# Reshaping a nanobody against COX assembly mitochondrial protein

Our target was COX assembly mitochondrial protein from Zoopagales, possibly a single domain of it.

Target sequence: MHTLTRQEEEQLLTEFQKRARKHCDPAIKAFADCATGRTVSVIWACRPLQREMNACLKSYGESGELERMKLELLRQKRARAAAASQASTAETRSE

Starting nanobody, numbered sequentially: QVQLQESGGGLVQPGGSLRLSCAASGRNFSIIMDSWFRQAPGKEREFVAVATEDDGETFYADSVQGRFTVSRDDAKNTVYLQMNSLKPEDTAVYYCAILVMDEDFTAELYWGQGTQVTVSS

Predicted starting complex, target first:
């Protein structure tokens, strides 16, 4: 059976979130720059930039990239299992 | 949901040091930006410092530049504000403000409850 373990899924989500942050870095920086040097009451003026940042993050989250990452990890697991089975078979040959 | 717990405040003499902590807890979240604000009596809450996760870029208010340092311990999901060479005008309630992305890829700014810092002889 070739499914992802809970640990594998968590690690994959962590990497996916990291990629999302990198992809949306300009929008994150724009929000951070807007919030820099402001009082709390002025941070409400940064809401359009917060919305743009969230649109970027949501778009990345819905891109299908996580599904592609899952399929690739499953492919790698199958390849390792196949290689281990072949190595075990080769080890039992004495001739 | 993410919850923040601040600690490390107190009374210190001028020239002294304090380290504030802001520990984040919750499930399946990612910290994008950590910042600190402060509010002196009768004033609005004002910016102190900010750091973004990706580049480690930091920006400080002119009044604290060179005296305060932001840092982070990813293993503990805790952000820190190291305050050195403290002055009476640094007296305020200090708040951490952390921009957190949840598992639904929504980023929101979460605020700590505030911790009092008093610099007085």
């Amino acid at each position: 059976m070739h499914t992802l373990t809970r640990q594998e899924e968590e690690q994959l989500l962590t990497e996916f979130q990291k990629r999302a942050r990198k992809h949306c870095d300009p929008a994150i920086k724009a929000f951070a720059d807007c919030a820099t040097g402001r009082t709390v009451s002025v941070i409400w003026a940064c809401r359009p930039l917060q919305r743009e940042m969230n649109a970027c993050l949501k778009s990345y989250g819905e891109s299908g990239e996580l599904e592609r990452m899952k399929l690739e990890l499953l492919r790698q697991k199958r390849a390792r299992a196949a290689a281990a089975s072949q190595a075990s078979t080769a080890e039992t040959r004495s001739e | 949901q993410v919850q923040l717990q601040e600690s490390g405040g107190g009374l210190v003499q001028p020239g002294g040091s304090l380290r504030l902590s802001c520990a984040a807890s919750g499930r399946n979240f990612s910290i994008i930006m950590d910042s600190w604000f402060r509010q002196a009596p009768g004033k609005e809450r004002e910016f102190v410092a900010v750091a973004t996760e990706d580049d480690g870029e930091t920006f400080y208010a002119d009044s604290v530049q060179g005296r305060f340092t932001v840092s982070r311990d990813d293993a503990k999901n805790t952000v820190y504000l190291q305050m050195n060479s403290l002055k009476p005008e640094d007296t305020a309630v200090y708040y951490c403000a952390i921009l957190v992305m949840d598992e639904d890829f929504t980023a929101e700014l979460y605020w700590g409850q505030g911790t009092q810092v008093t610099v007085s002889s």

Every structure here was modelled and every effect on binding computed, not measured.

## N28G, D54S and E57S

We began with N28G, D54S and E57S, which left predicted binding about the same. In CDR2, S54 hydrogen-bonded to the target's D25, where aspartate had faced a like charge. The other two positions only grazed the target. We kept the starting design.

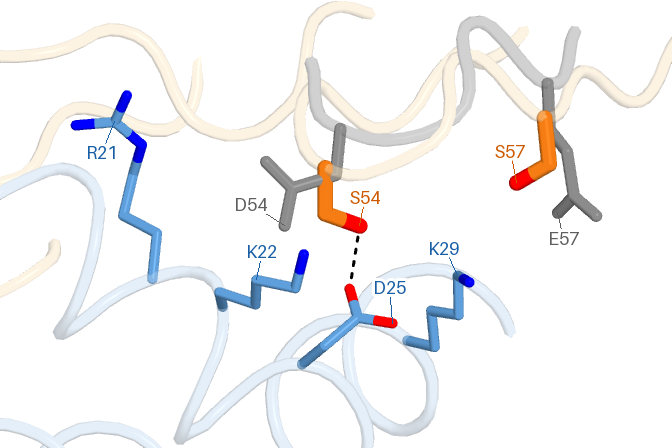
D54S and E57S near target D25 and K29, with old side chains gray, new ones orange and target residues blue. In every panel, a dashed line is a polar contact in that particular model; the discussion ignores those that don't recur across predictions.

## S30T, E57S and F105M

With S30T, E57S and F105M, the nanobody was predicted to bind better. In CDR1, position 30 switched its hydrogen bond from target R21 to Q17, which also bonded to the binder's D102 backbone. In CDR3, M105 retained only target F16 from phenylalanine's broad patch, so added packing there did not explain the gain. All three replacements were carried forward.

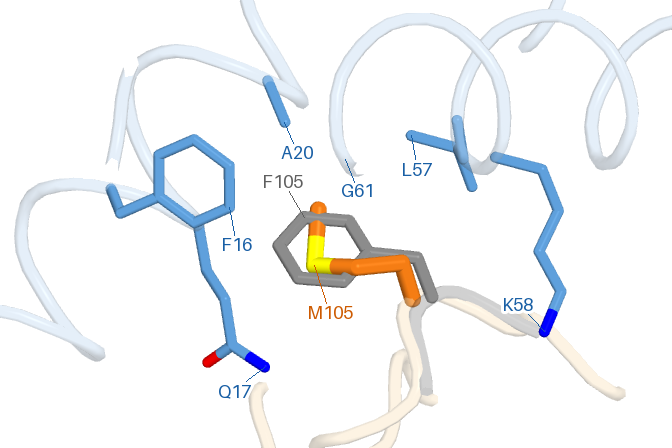
F105M beside target F16, Q17 and L57.

## I32L and A107G

Next, I32L and A107G made no real difference to the prediction. Leucine lay against target R21 and I28, just as isoleucine had. Glycine gave up packing on target M53 but added a backbone hydrogen bond to Q50, possibly an even trade. Neither was kept.

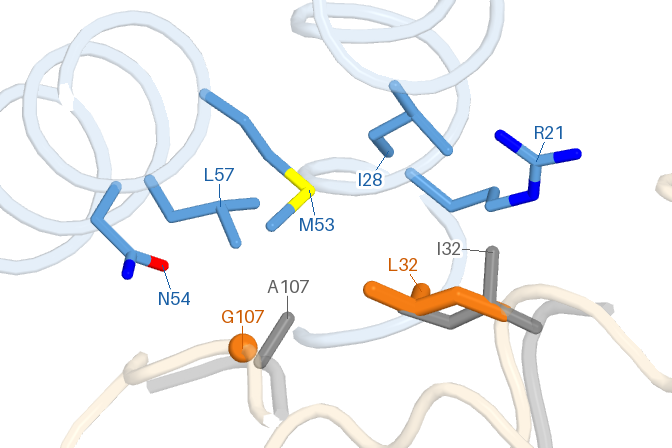
A107G and I32L with target R21, I28, M53 and N54.

## T30L and T52Y

The pair T30L and T52Y was favored by the calculation. Leucine exchanged a hydrogen bond for packing along target Q17, K18 and R21, whose long side chains have greasy stems. In CDR2, tyrosine reached where threonine had not, covering target K29 and A32 and hydrogen-bonding to D33. Either could have helped, and this became the best design so far.

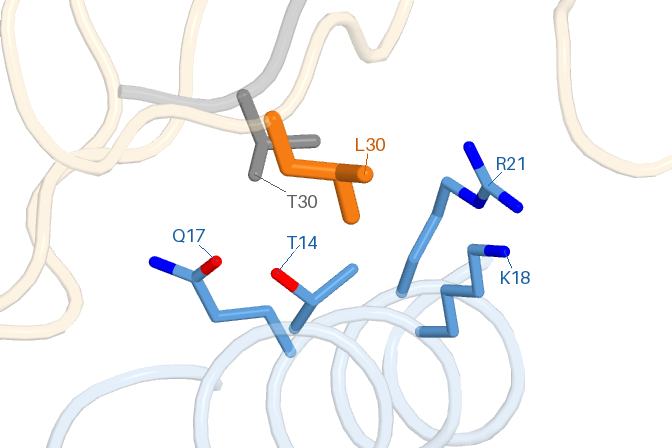
T30L among target Q17, K18 and R21.

## I32V, E103L and M105V

Combining I32V, E103L and M105V gave a poorer predicted binder. The shorter V32 lost target I28, although in CDR3, L103 settled against L13 and V105 kept F16 and L57. The binder's L30 also lost target R21, and its D55 lost a salt bridge to K29. These scattered losses may have outweighed the gains, and we discarded the set.

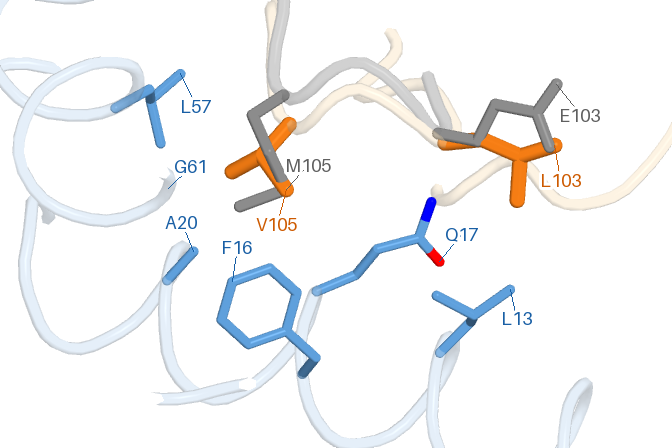
M105V and E103L near target L13, F16 and L57.

## I32V, S57T and E108R

For I32V, S57T and E108R, the predicted effect was neutral, so the best design so far stood. This time V32 reached both target R21 and I28, suggesting that valine alone had not caused the previous decline. Neither T57 nor R108 held a lasting contact.

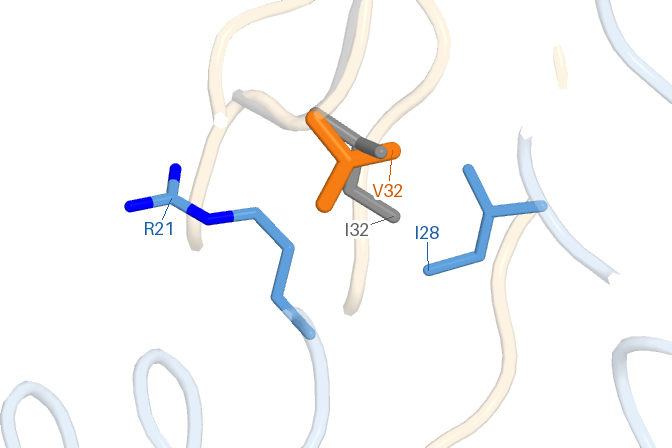
I32V beside target R21 and I28.

## I31Y, I32R and L99V

The design with I31Y, I32R and L99V was predicted to bind much worse and was dropped. No reliable placement emerged, so we had no new contacts to read. The binder's I31 backbone had bonded to target R21, its I32 had touched R21 and I28, and CDR3's L99 had covered F31 and M53. Putting arginine beside R21 was one plausible problem.

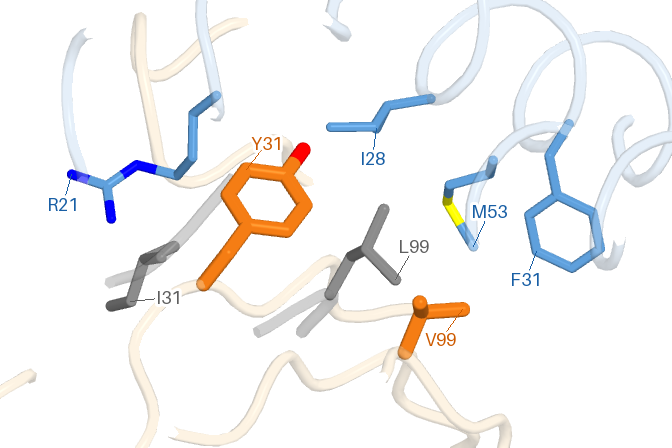
L99V and I31Y with target R21, F31 and M53.

## S35Q, V50W and D54R

Predicted binding held level with S35Q, V50W and D54R, and none was adopted. Reversing the charge at position 54 made a salt bridge with target D25 but turned the attraction to K29 into repulsion, perhaps cancelling out. In CDR2, W50 added target A32, while the binder's Y52 shifted away from A32 and D33. Q35 stayed marginal.

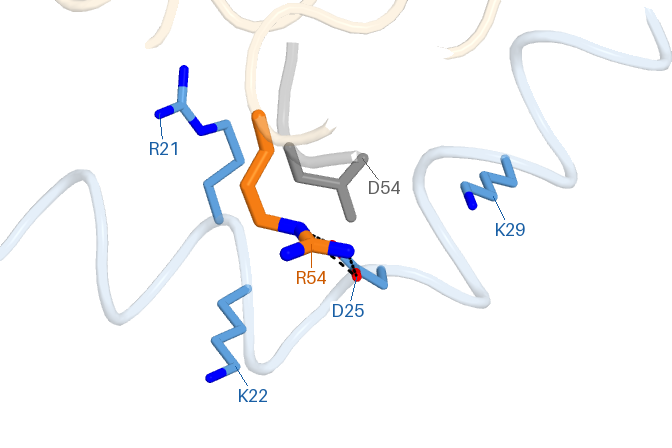
D54R among target R21, K22, D25 and K29.

## I32L, M101L and M105F

The calculation was indifferent to I32L, M101L and M105F, so we moved on without them. L32 preserved isoleucine's contacts. In CDR3, F105 spread onto target Q17, A20 and G61, while L101 lost A20 and R21. One side chain seemed to gain roughly what the other surrendered.

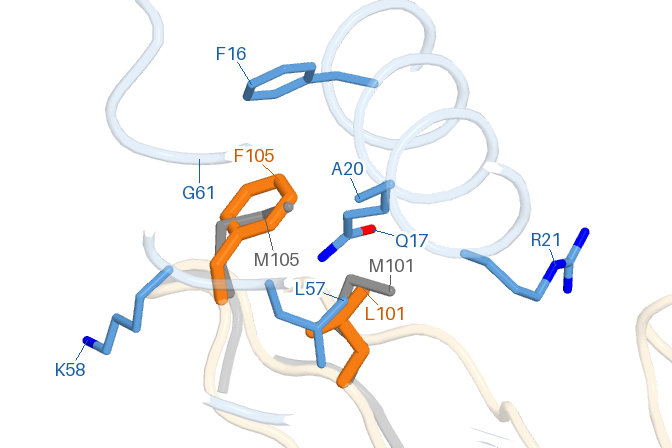
M105F and M101L around target F16, A20, R21 and L57.

## I32D, E53Q and L99F

Together, I32D, E53Q and L99F were strongly disfavored by the calculation and set aside. D32 formed a salt bridge with target R21 but abandoned I28, and the nearby binder residue L30 lost Q17 and K18. F99 kept leucine's partners, and Q53 made no stable contact. A salt bridge was apparently a poor substitute for CDR1's hydrophobic packing.

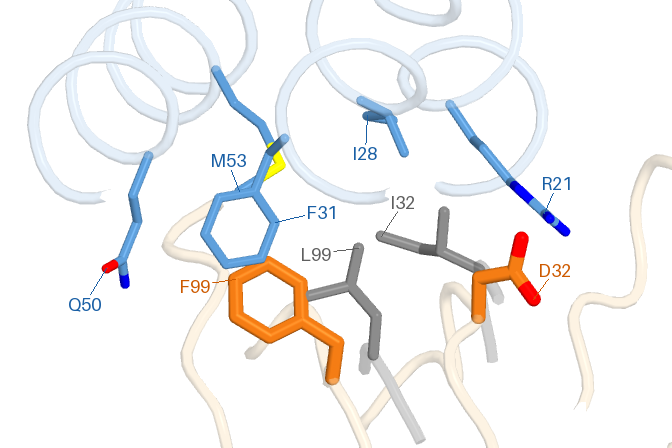
L99F and I32D with target R21, I28, F31 and M53.

## N28K, L99V and E108K

The predicted effect of N28K, L99V and E108K was negative, and we left them behind. The lysines changed little locally. Valine still touched target F31 but fell short of M53, a likely cost, and the binder's D54 lost its salt bridge to K29.

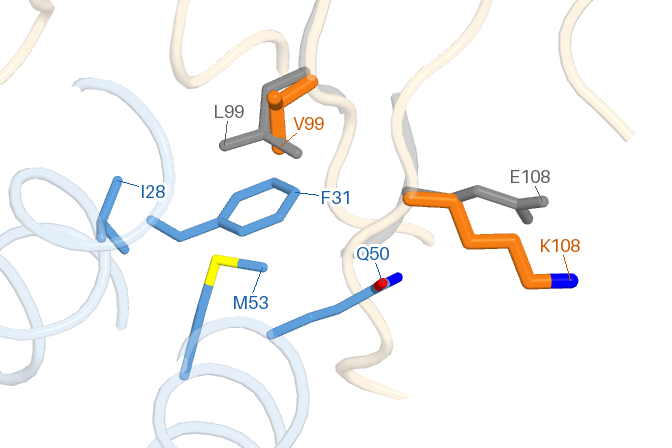
L99V and E108K near target F31, Q50 and M53.

## Y52W, E53Q and L99Y

The step with Y52W, E53Q and L99Y produced a poorer predicted binder and was not retained. Tryptophan gained target I28 but, lacking tyrosine's hydroxyl, lost the bond to D33. Q53 leaned on target R21, and Y99 added a hydrogen bond to Q50. Meanwhile, the binder's F37 and V50 left target T36, so the larger rings may have disturbed the fit.

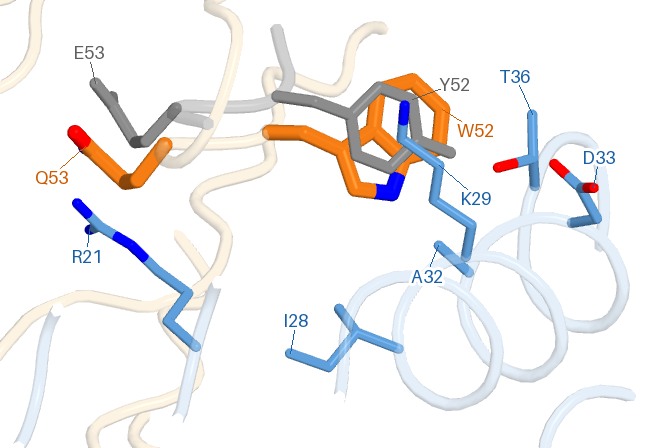
Y52W and E53Q near target R21, K29, A32 and D33.

## D55E, F59G and E103Q

With D55E, F59G and E103Q, the prediction hardly moved, and the best design so far remained. CDR2 lost both position 55's salt bridge to target K29 and position 59's packing on R38, while Q103 stayed peripheral. A new salt bridge from binder E53 to target R21 may have compensated.

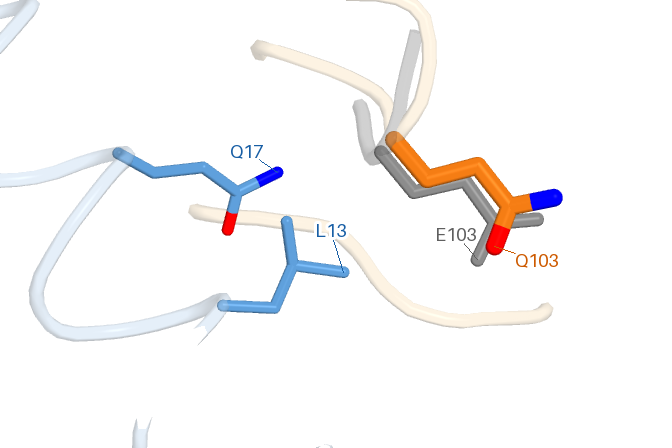
E103Q beside target L13 and Q17.

## L30Q, V50H and A107Q

Introducing L30Q, V50H and A107Q gave a far poorer predicted binder, which we rejected. H50 bonded to the backbone of target A35, and Q107 extended onto N54 and L57. But Q30 lost target K18 and R21, and binder I32 lost R21 too. Again, new polar contacts seemed unable to repay lost CDR1 packing.

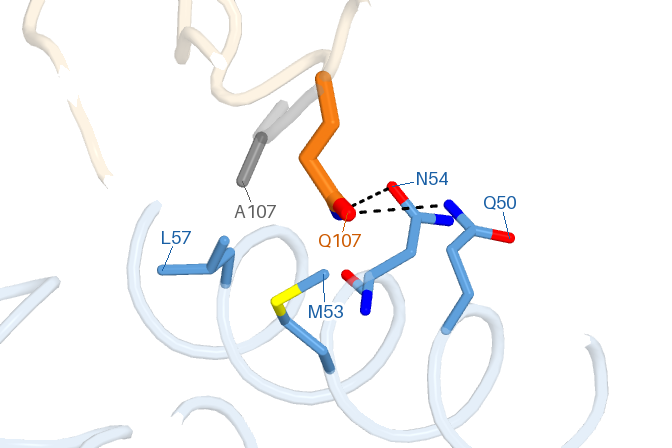
A107Q among target M53, N54 and L57.

## F29H, L30V and L109K

The calculation disfavored F29H, L30V and L109K, so these were not kept. H29 lost an already faint contact, and CDR3's K109 bonded to the backbone of target A35. V30 reached target Q17 but not K18 or R21, suggesting that being hydrophobic was not enough without leucine's reach.

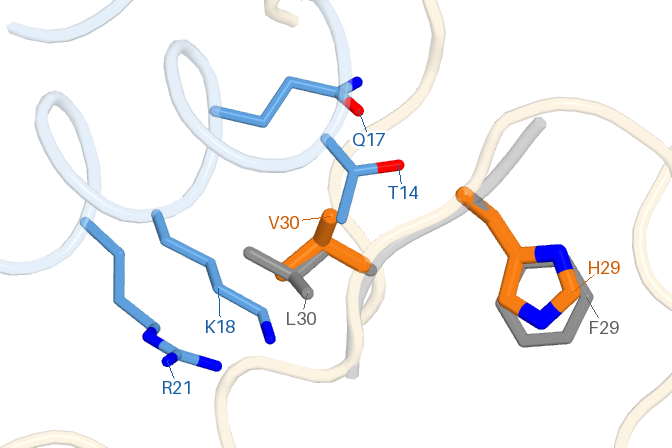
L30V and F29H near target Q17, K18 and R21.

## I32F, L99V and E103N

With I32F, L99V and E103N, the nanobody was predicted to bind much worse, and we dropped the set. V99 again missed target M53. F32 stretched to target L57 while binder M101 lost R21, possibly through crowding, and N103 stayed marginal. The contacts did not fully explain so large a decline.

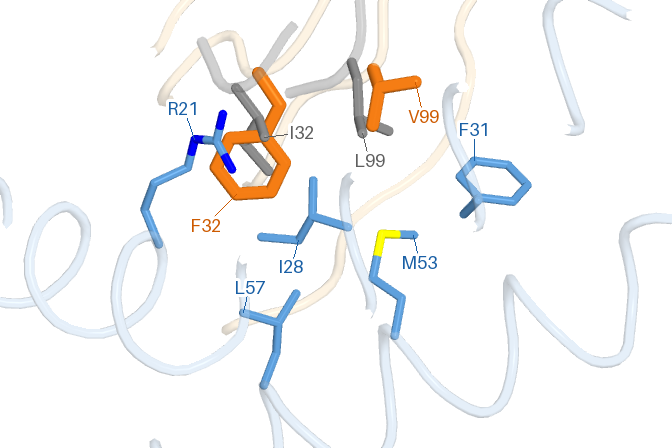
I32F and L99V with target I28, F31, M53 and L57.

## I32L, E53A and E103R

For I32L, E53A and E103R, the predicted effect was positive, and all were kept. L32 held the usual contacts. A53 nestled against target R21, which glutamate had only brushed, and R103 replaced faint contacts with a salt bridge to target E10 and packing on L13. The binder's D54 switched its salt bridge from target K29 to K22. Since I32L had appeared in neutral steps, the other two were likelier contributors.

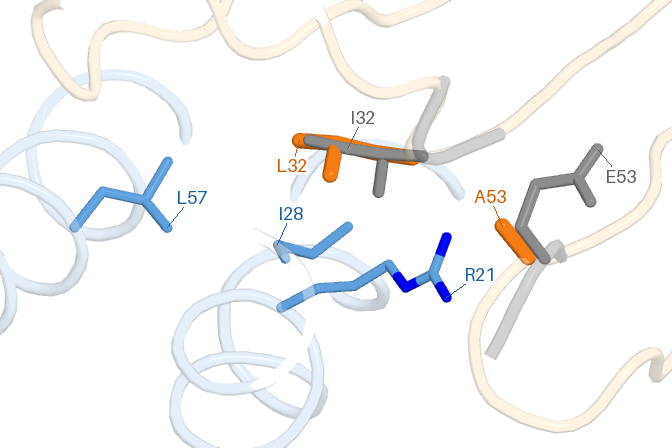
I32L and E53A beside target R21 and I28.

## What this target wants from a binder

The best design overall carried T30L on top of the earlier S30T, along with I32L, T52Y, E53A, E57S, E103R and F105M. It was predicted to bind much better than the start, with a confidently modelled interface.

Final sequence: QVQLQESGGGLVQPGGSLRLSCAASGRNFLILMDSWFRQAPGKEREFVAVAYADDGSTFYADSVQGRFTVSRDDAKNTVYLQMNSLKPEDTAVYYCAILVMDRDMTAELYWGQGTQVTVSS

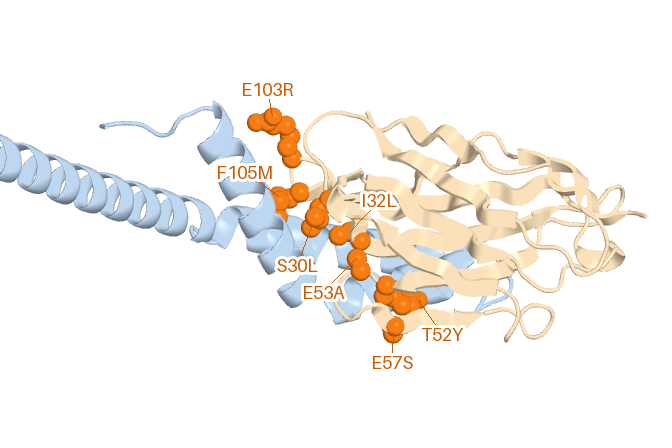
The final complex, with the target pale blue, the binder pale orange and side chains changed from the start as orange spheres.

The replacements came in groups, so the lessons for single positions were inferences. In CDR1, the predictions favored leucine at 30, along target Q17, K18 and R21, and an aliphatic residue at 32, against R21 and I28. In CDR2, they favored tyrosine at 52, covering target K29 and A32 and bonding to D33, with alanine beside it at 53.

In CDR3, they favored leucine at 99, spanning target F31 and M53, and arginine at 103, facing E10. Hydrophobic side chains at 101 and 105 covered the patch around target F16, Q17 and L57, with some freedom of shape.

The predictions argued against designs with a shorter or polar residue at 30, a charged or aromatic one at 32, or a smaller or aromatic one at 99. Added hydrogen bonds and salt bridges were favored mainly when the core packing survived.